User: The target is an acyl carrier protein from Actinomycetes, and the binder is an antibody Fv.

Target sequence: MRTEHTNVSDHTAALIEIWCEVLEEADLDETSDLFENGATSLDVLKIVARVYDVLGVDLRPREVFTHASPQSLLAYIETSHA

Starting design: VH: QVQLQESGPGLVKPSETLSLTCTVSGFSISVHRLHWVRQAPGKGLEWLGVIFGWGKTFYNTPFTSRLTISVDTSKNQFSLKLSSVTAADTAVYYCARFYNYDGGHWGQGTLVTVSS VL: EIVLTQSPDFQSVTPKEKVTITCRASQSVRNSLHWYQQKPDQSPKLLIKHATTLLSGIPSRFSGSGSGTDFTLTINSLEAEDAATYYCQQTKYFPLTFGQGTKLEIK

Predicted starting complex, target first:
Amino acid sequence: MRTEHTNVSDHTAALIEIWCEVLEEADLDETSDLFENGATSLDVLKIVARVYDVLGVDLRPREVFTHASPQSLLAYIETSHA
Amino acid sequence: QVQLQESGPGLVKPSETLSLTCTVSGFSISVHRLHWVRQAPGKGLEWLGVIFGWGKTFYNTPFTSRLTISVDTSKNQFSLKLSSVTAADTAVYYCARFYNYDGGHWGQGTLVTVSS
Amino acid sequence: EIVLTQSPDFQSVTPKEKVTITCRASQSVRNSLHWYQQKPDQSPKLLIKHATTLLSGIPSRFSGSGSGTDFTLTINSLEAEDAATYYCQQTKYFPLTFGQGTKLEIK
């Protein structure tokens, strides 16, 4: 029995929560683009830090700039950090 | 099955601290935010604040100096403390969980009366 | 802070008639506006999320419309069980806010 990882929907929910926490917005979803929602370069650094704290994934800021929504970032993580 | 239940003293004296606990089941509190909402008798709904699963809080402006929301992961519980209460703090207090797209689950509410 | 103003505050309505409740936001909340129903001595019940999306189990006579600052909840054929207080809520920005409520009673 596998014991280490949550399923994909749990990771999506975690990223949405990280987006909401960092952007200080209450109602974001898996498609919410950081920059369409007013994110700054500092917010990207906060995202990198929070993703590491919550998911254990060590991202570069460029990867968050390129994959700026919860669903796109998760898709990138799953193909690049599997 | 997601369930939330508020508990705590129903009577609190003026100037003391109102203390409530929300016991949750059916979800992991480490990845979900929890809101506190109150409703004075005969009045509307008032949002008090939220705690995210990692401990970040946001409080409604009038409560920033008196309100503390916290989490105890070992007990699967969230807590609310409101200091220096007056009769104006008499209300039904609810804990609630929102998903951004699935709507919310609310506790049944607990009446707290502030009286000598 | 975003102020939500509901209209009317109170309405007495004949069964089977159409009821319209409005909610105006002091600034745009896009579609982050939700409608709740609350009956006496009960917790609020979510009817409509994101302005227009009806929750599972809610009768189809309820509908929502609008975006930005002007929102409407419609009950197309009022039933006696719909007597309640209705609240709009915005969740775009902290602090979250509710409208002041609209009480519907049956004539």
């Amino acid at each position: 029995m596998r014991t280490e990882h949550t399923n994909v929907s749990d990771h999506t929910a975690a990223l949405i929560e990280i987006w909401c926490e960092v952007l200080e917005e209450a109602d974001l979803d898996e498609t919410s683009d950081l920059f369409e929602n007013g994110a700054t370069s500092l917010d990207v650094l906060k995202i990198v830090a929070r993703v590491y704290d919550v998911l254990g994934v060590d991202l570069r800021p460029r990867e968050v700039f390129t994959h700026a929504s919860p669903q796109s970032l998760l898709a990138y993580i799953e193909t690049s950090h599997a | 099955q997601v369930q939330l239940q508020e508990s705590g003293p129903g009577l609190v004296k003026p100037s003391e601290t109102l203390s409530l606990t929300c016991t949750v089941s059916g979800f992991s509190i480490s990845v979900h935010r929890l809101h506190w909402v109150r409703q004075a008798p005969g009045k509307g709904l008032e949002w008090l604040g939220v705690i995210f699963g990692w401990g970040k809080t946001f409080y409604n402006t009038p409560f920033t100096s008196r309100l503390t929301i916290s989490v105890d992961t070992s007990k699967n519980q969230f807590s609310l403390k409101l200091s220096s209460v007056t009769a104006a703090d008499t209300a039904v207090y609810y804990c609630a969980r929102f998903y951004n797209y699935d709507g919310g689950h609310w506790g049944q509410g607990t009446l707290v009366t502030v009286s000598s | 802070e975003i102020v939500l103003t509901q209209s009317p505050d109170f309405q007495s309505v004949t069964p089977k008639e159409k009821v319209t409740i409005t909610c105006r936001a002091s600034q745009s909340v896009r579609n982050s506006l939700h409608w709740y129903q609350q009956k006496p001595d009960q917790s609020p019940k979510l009817l409509i999320k994101h302005a227009t999306t009806l929750l599972s189990g809610i009768p189809s006579r309820f509908s929502g419309s609008g975006s930005g600052t002007d929102f409407t909840l419609t009950i197309n054929s009022l039933e006696a069980e719909d007597a309640a207080t209705y609240y709009c809520q915005q969740t775009k920005y902290f602090p979250l806010t509710f409208g002041q409520g609209t009480k519907l009673e049956i004539k």

What is the site like?

Model: It is strongly acidic, running from a helix bearing Glu17, Cys20 and Glu21 into a loop with Glu24, Glu25, Ala26 and Asp27. All structures and binding effects here are computed, not measured in a laboratory. Binder residues are marked HC (heavy chain) or LC (light chain), and each chain is numbered sequentially.

User: What does HC Asn100→His do?

Model: Computed binding is about unchanged. The asparagine, in CDR-H3, has no steady contact with the target, and histidine only grazes target Ile16. The starting design stays.

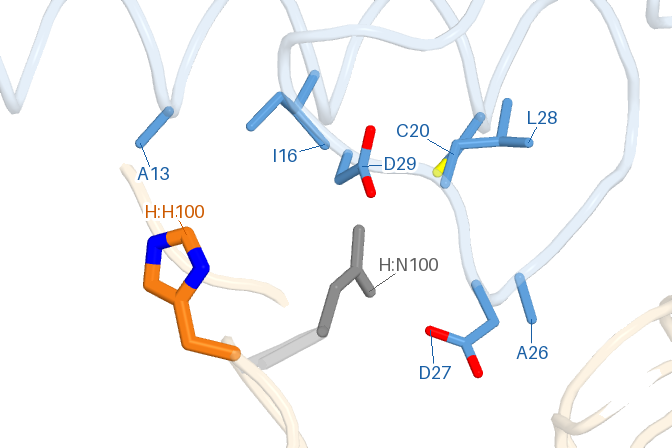
HC Asn100→His near target Ile16 and Asp27, with the old side chain gray, the new one orange and target residues blue. In every panel, a dashed line is a polar contact in that particular model; the text counts only contacts that most of the models share.

User: And LC Phe94→Ser?

Model: It is computed to be strongly unfavorable and is dropped. This CDR-L3 phenylalanine rests against target Glu24, Glu25 and Ala26. Serine probably cannot cover that loop, though the variant's pose is too uncertain to confirm this.

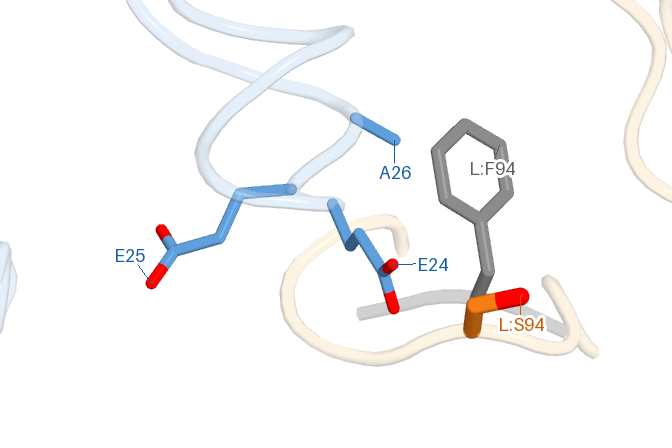
LC Phe94→Ser, overlaid on the earlier pose, with target Glu24, Glu25 and Ala26.

User: What about LC Phe94→His?

Model: Computed binding goes down, so phenylalanine stays. A smaller, more polar ring may fit the same loop less well, but this variant cannot be placed reliably either.

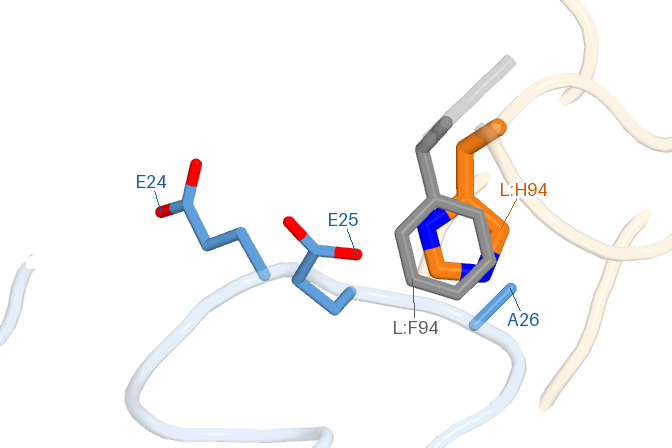
LC Phe94→His with target Glu24, Glu25 and Ala26.

User: How does LC Tyr93→Lys fare?

Model: It is predicted to stabilize the complex greatly, giving the best design so far. The CDR-L3 tyrosine has no consistent partner, whereas lysine forms a salt bridge with target Glu25. HC Arg33 also gains contact with target Ala26. Placing a positive charge beside the acidic loop is the likely benefit.

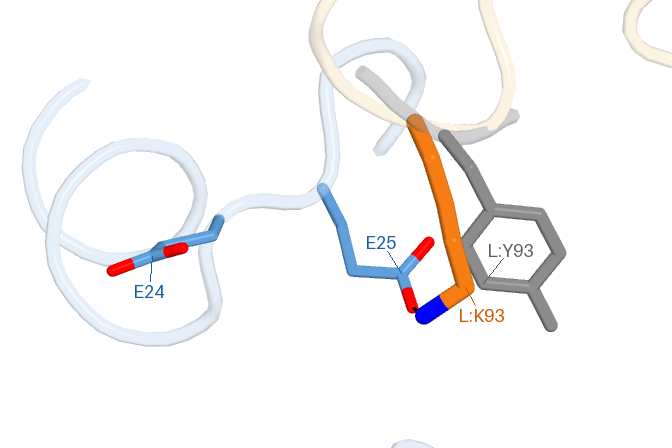
LC Tyr93→Lys with target Glu24 and Glu25.

User: With that lysine in place, what does HC Ser30→Phe do?

Model: It is computed to be roughly neutral and is not kept. Unlike serine, phenylalanine at this CDR-H1 position reaches target Val54. LC Lys93 also settles against target Glu25, while HC Arg33 loses its packing against target Ala26, so the changes may cancel.

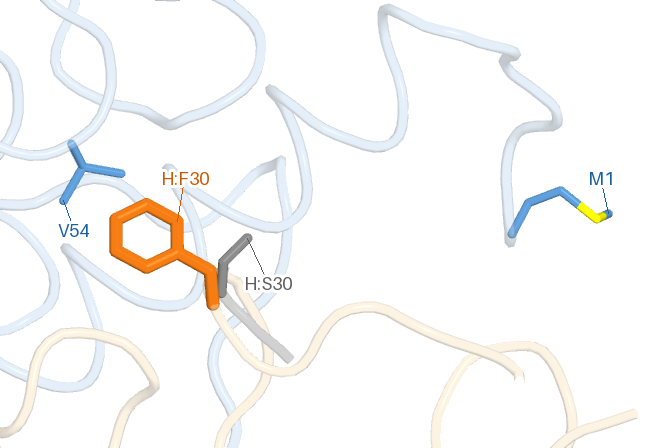
HC Ser30→Phe with target Met1 and Val54.

User: And HC Ser30→Leu?

Model: This mutation is computed to be unfavorable, so serine remains. Neither residue touches the target steadily, and LC Lys93 again gains packing against target Glu25. The contacts do not explain the decline.

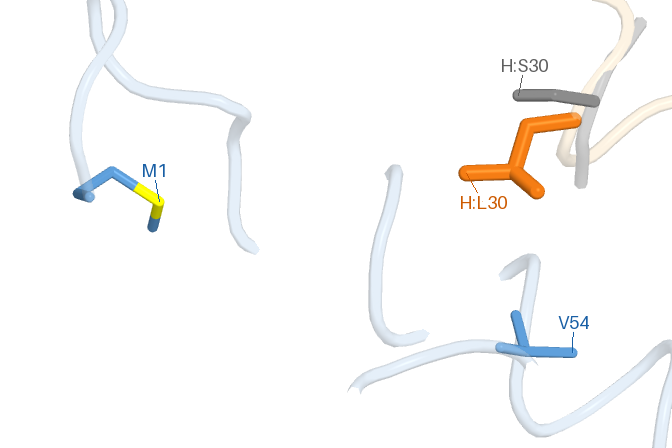
HC Ser30→Leu with target Met1 and Val54.

User: What happens with HC Phe52→Met?

Model: Computed binding goes down sharply, and the mutation is discarded. The CDR-H2 ring spans target Glu17, Cys20 and Glu21, of which methionine holds only Glu17. Nearby contacts rearrange too: HC Gly53 gains a backbone hydrogen bond to target Glu17 as HC Arg33 loses one. A flexible chain seems a poor substitute for a flat ring on this helix.

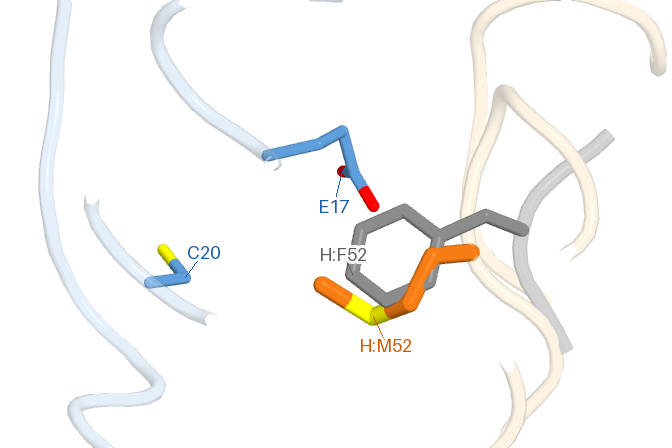
HC Phe52→Met, with the old binder overlaid on the new pose, beside target Glu17 and Cys20.

User: What does LC Thr91→Arg do?

Model: Computed binding goes up, making this the best design so far. The CDR-L3 threonine hydrogen-bonds to target Asp27 through both backbone and side chain. Arginine keeps the backbone bond, adds another to target Ala26, and lies against Asp27. HC Val31 and HC Tyr99 also pick up target Asp10 and Asn7, respectively. No salt bridge appears, so the gain may reflect closer fit or general charge attraction.

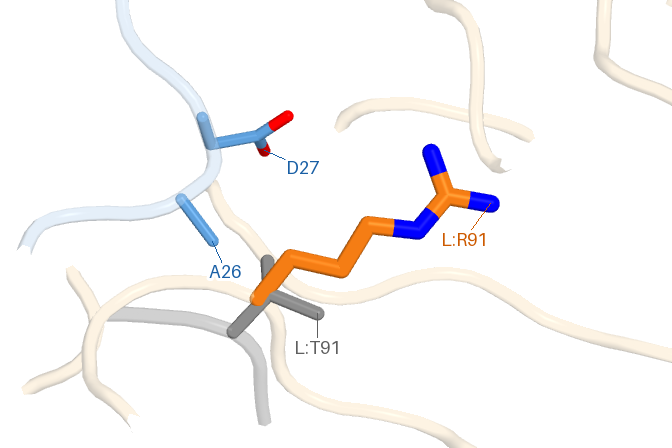
LC Thr91→Arg with target Ala26 and Asp27.

User: Building on that, how does HC Lys56→Ser compare?

Model: Computed binding holds about level, and lysine stays. Both residues touch target Glu21 from CDR-H2, and serine adds hydrogen bonds to it and to target Arg50. However, HC Tyr99 loses its hold on target Asn7 and Val8, possibly offsetting them.

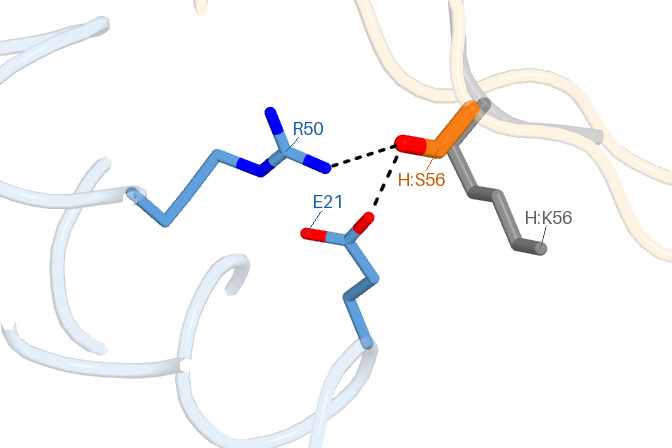
HC Lys56→Ser with target Glu21 and Arg50.

User: What about HC Trp54→Phe?

Model: This step is predicted to destabilize the complex and is not carried forward. The CDR-H2 tryptophan covers target Glu17, Ile18, Glu21, Arg50 and Val54, and hydrogen-bonds to Glu21. Phenylalanine bonds to Glu21 through its backbone and reaches target Asp53, but gives up Glu17 and Ile18. Among other shifts, HC Phe52 also loses target Glu17. The larger ring probably bridges this helical surface better.

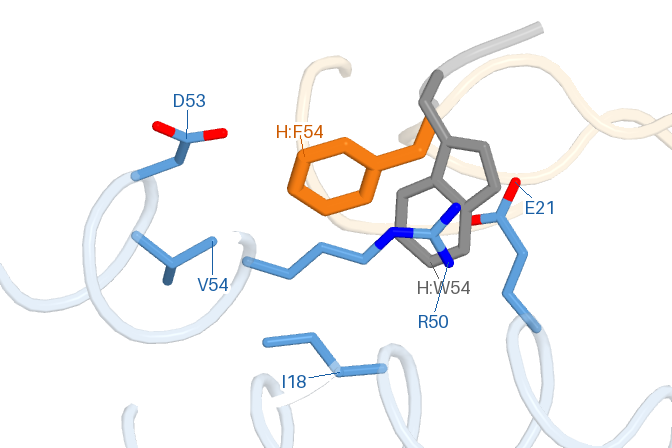
HC Trp54→Phe, with the old binder overlaid on the new pose, beside target Ile18, Glu21, Arg50, Asp53 and Val54.

User: And LC Lys92→Arg?

Model: It is computed to make little difference, so lysine is retained. Either CDR-L3 residue forms a salt bridge with target Glu25 and a backbone hydrogen bond with target Ala26. Despite some shifts elsewhere, the two positive side chains appear interchangeable.

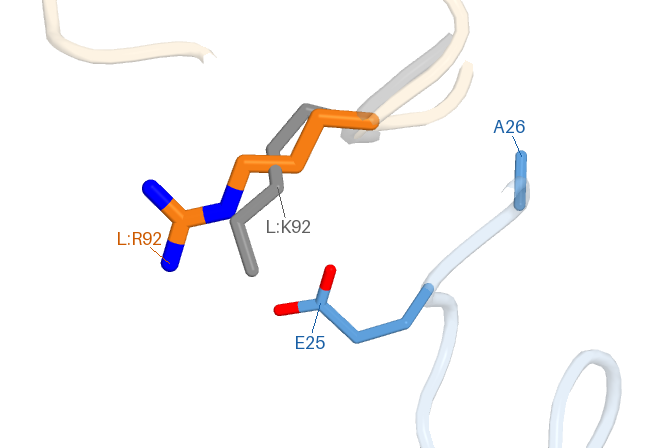
LC Lys92→Arg with target Glu25 and Ala26.

User: How does LC Phe94→Trp fare?

Model: It is predicted to destabilize the complex severely and is set aside. Both rings contact target Glu24 and Ala26, but HC Tyr99 and HC Asp102 lose contacts along target residues Thr6 to Val8. The extra bulk may nudge the binder out of place. Together with serine and histidine, this suggests a spot closely matched to phenylalanine.

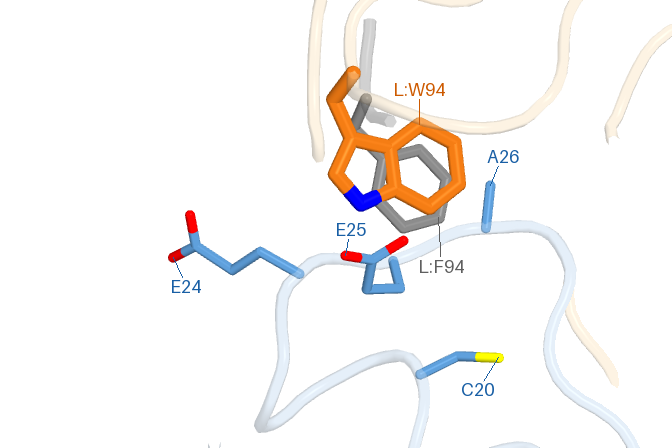
LC Phe94→Trp with target Cys20, Glu24, Glu25 and Ala26.

User: What does HC Phe52→Tyr do?

Model: It is computed to be highly unfavorable, so phenylalanine stays. Tyrosine keeps target Glu17 and Glu21 but loses Cys20. HC Lys56 gains a salt bridge to target Glu21, yet HC Trp54 loses its hydrogen bond there, HC Arg33 its backbone bond to target Glu17, and HC Phe58 its contact with target Glu24. The added hydroxyl may be hard to accommodate.

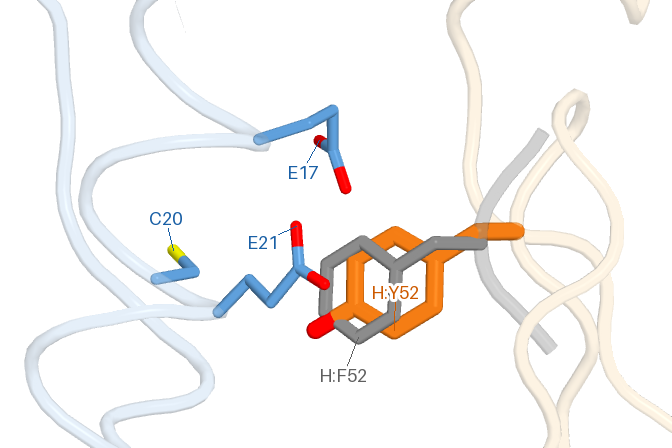
HC Phe52→Tyr with target Glu17, Cys20 and Glu21.

User: What happens with HC Arg33→Ser?

Model: Computed binding goes up, and this becomes the best design so far. The CDR-H1 arginine forms a salt bridge with target Glu17, touches Cys20 and hydrogen-bonds to the Ala26 backbone. Serine bonds only to Glu17, through backbone and side chain. Elsewhere, HC Asn100 bonds to the backbone of target Asp27, LC Arg30 bonds to that of target Glu36, and HC Phe58 reaches target Glu21. Some contacts go, including the backbone bond between LC Arg91 and target Asp27. A smaller residue may let the surrounding loops settle enough to outweigh the lost salt bridge.

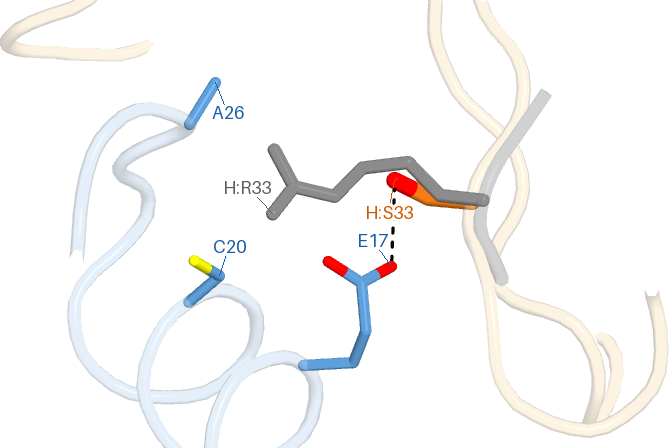
HC Arg33→Ser with target Glu17, Cys20 and Ala26.

User: From there, what about LC Ser32→Lys?

Model: Computed binding barely moves, and the mutation is not adopted. In CDR-L1, lysine trades serine's hydrogen bond to target Asp27 for a salt bridge with target Glu25 and a hydrogen bond to target Asn37. HC Asn100 and LC Lys93 each lose a bond to the target backbone, which may balance the gains.

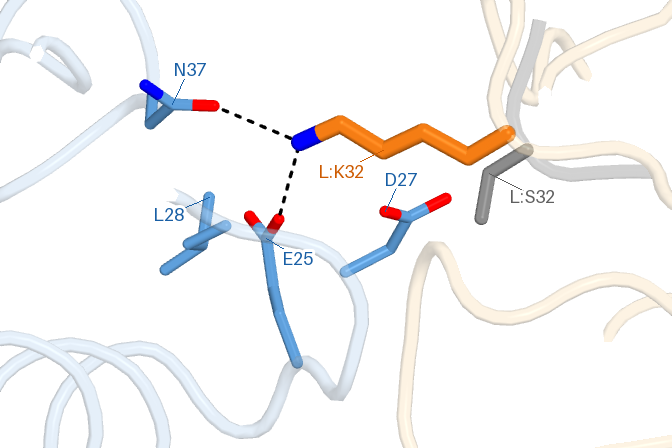
LC Ser32→Lys with target Glu25, Asp27, Leu28 and Asn37.

User: Which design ranks highest overall?

Model: The one carrying HC Arg33→Ser / LC Thr91→Arg / LC Tyr93→Lys. Its computed binding is far above that of the starting design, and its interface is predicted with confidence.

Final design: VH: QVQLQESGPGLVKPSETLSLTCTVSGFSISVHSLHWVRQAPGKGLEWLGVIFGWGKTFYNTPFTSRLTISVDTSKNQFSLKLSSVTAADTAVYYCARFYNYDGGHWGQGTLVTVSS VL: EIVLTQSPDFQSVTPKEKVTITCRASQSVRNSLHWYQQKPDQSPKLLIKHATTLLSGIPSRFSGSGSGTDFTLTINSLEAEDAATYYCQQRKKFPLTFGQGTKLEIK

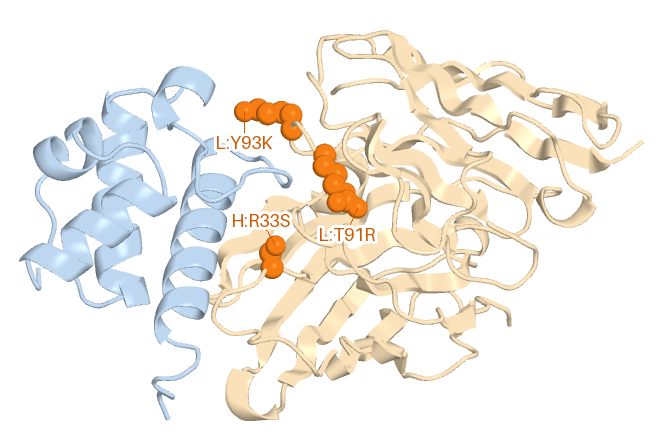
The final complex, with the target pale blue, the binder pale orange and side chains that differ from the start as orange spheres.

User: What does this target want from a binder?

Model: The predictions favor well-fitted aromatic rings: HC Phe52 and HC Trp54 on the helical surface, and LC Phe94 on the loop from target Glu24 to Ala26. Every replacement tried at these positions lowers computed binding, so even conservative swaps are best avoided.

Beside the acidic loop, they favor positive side chains at LC positions 91 to 93, with lysine or arginine serving about equally at 92. These residues also engage the target backbone: in the final model, LC Arg91 bonds to target Ala26 and LC Lys93 to target Leu23, while LC Lys92 supplies the salt bridge to target Glu25.

Positive charge is not favored everywhere, however. A small polar serine outranks arginine at HC position 33, and lysine brings no predicted gain at LC position 32. Nor do the predictions reward hydrophobic bulk at HC position 30, where phenylalanine is neutral and leucine is unfavorable.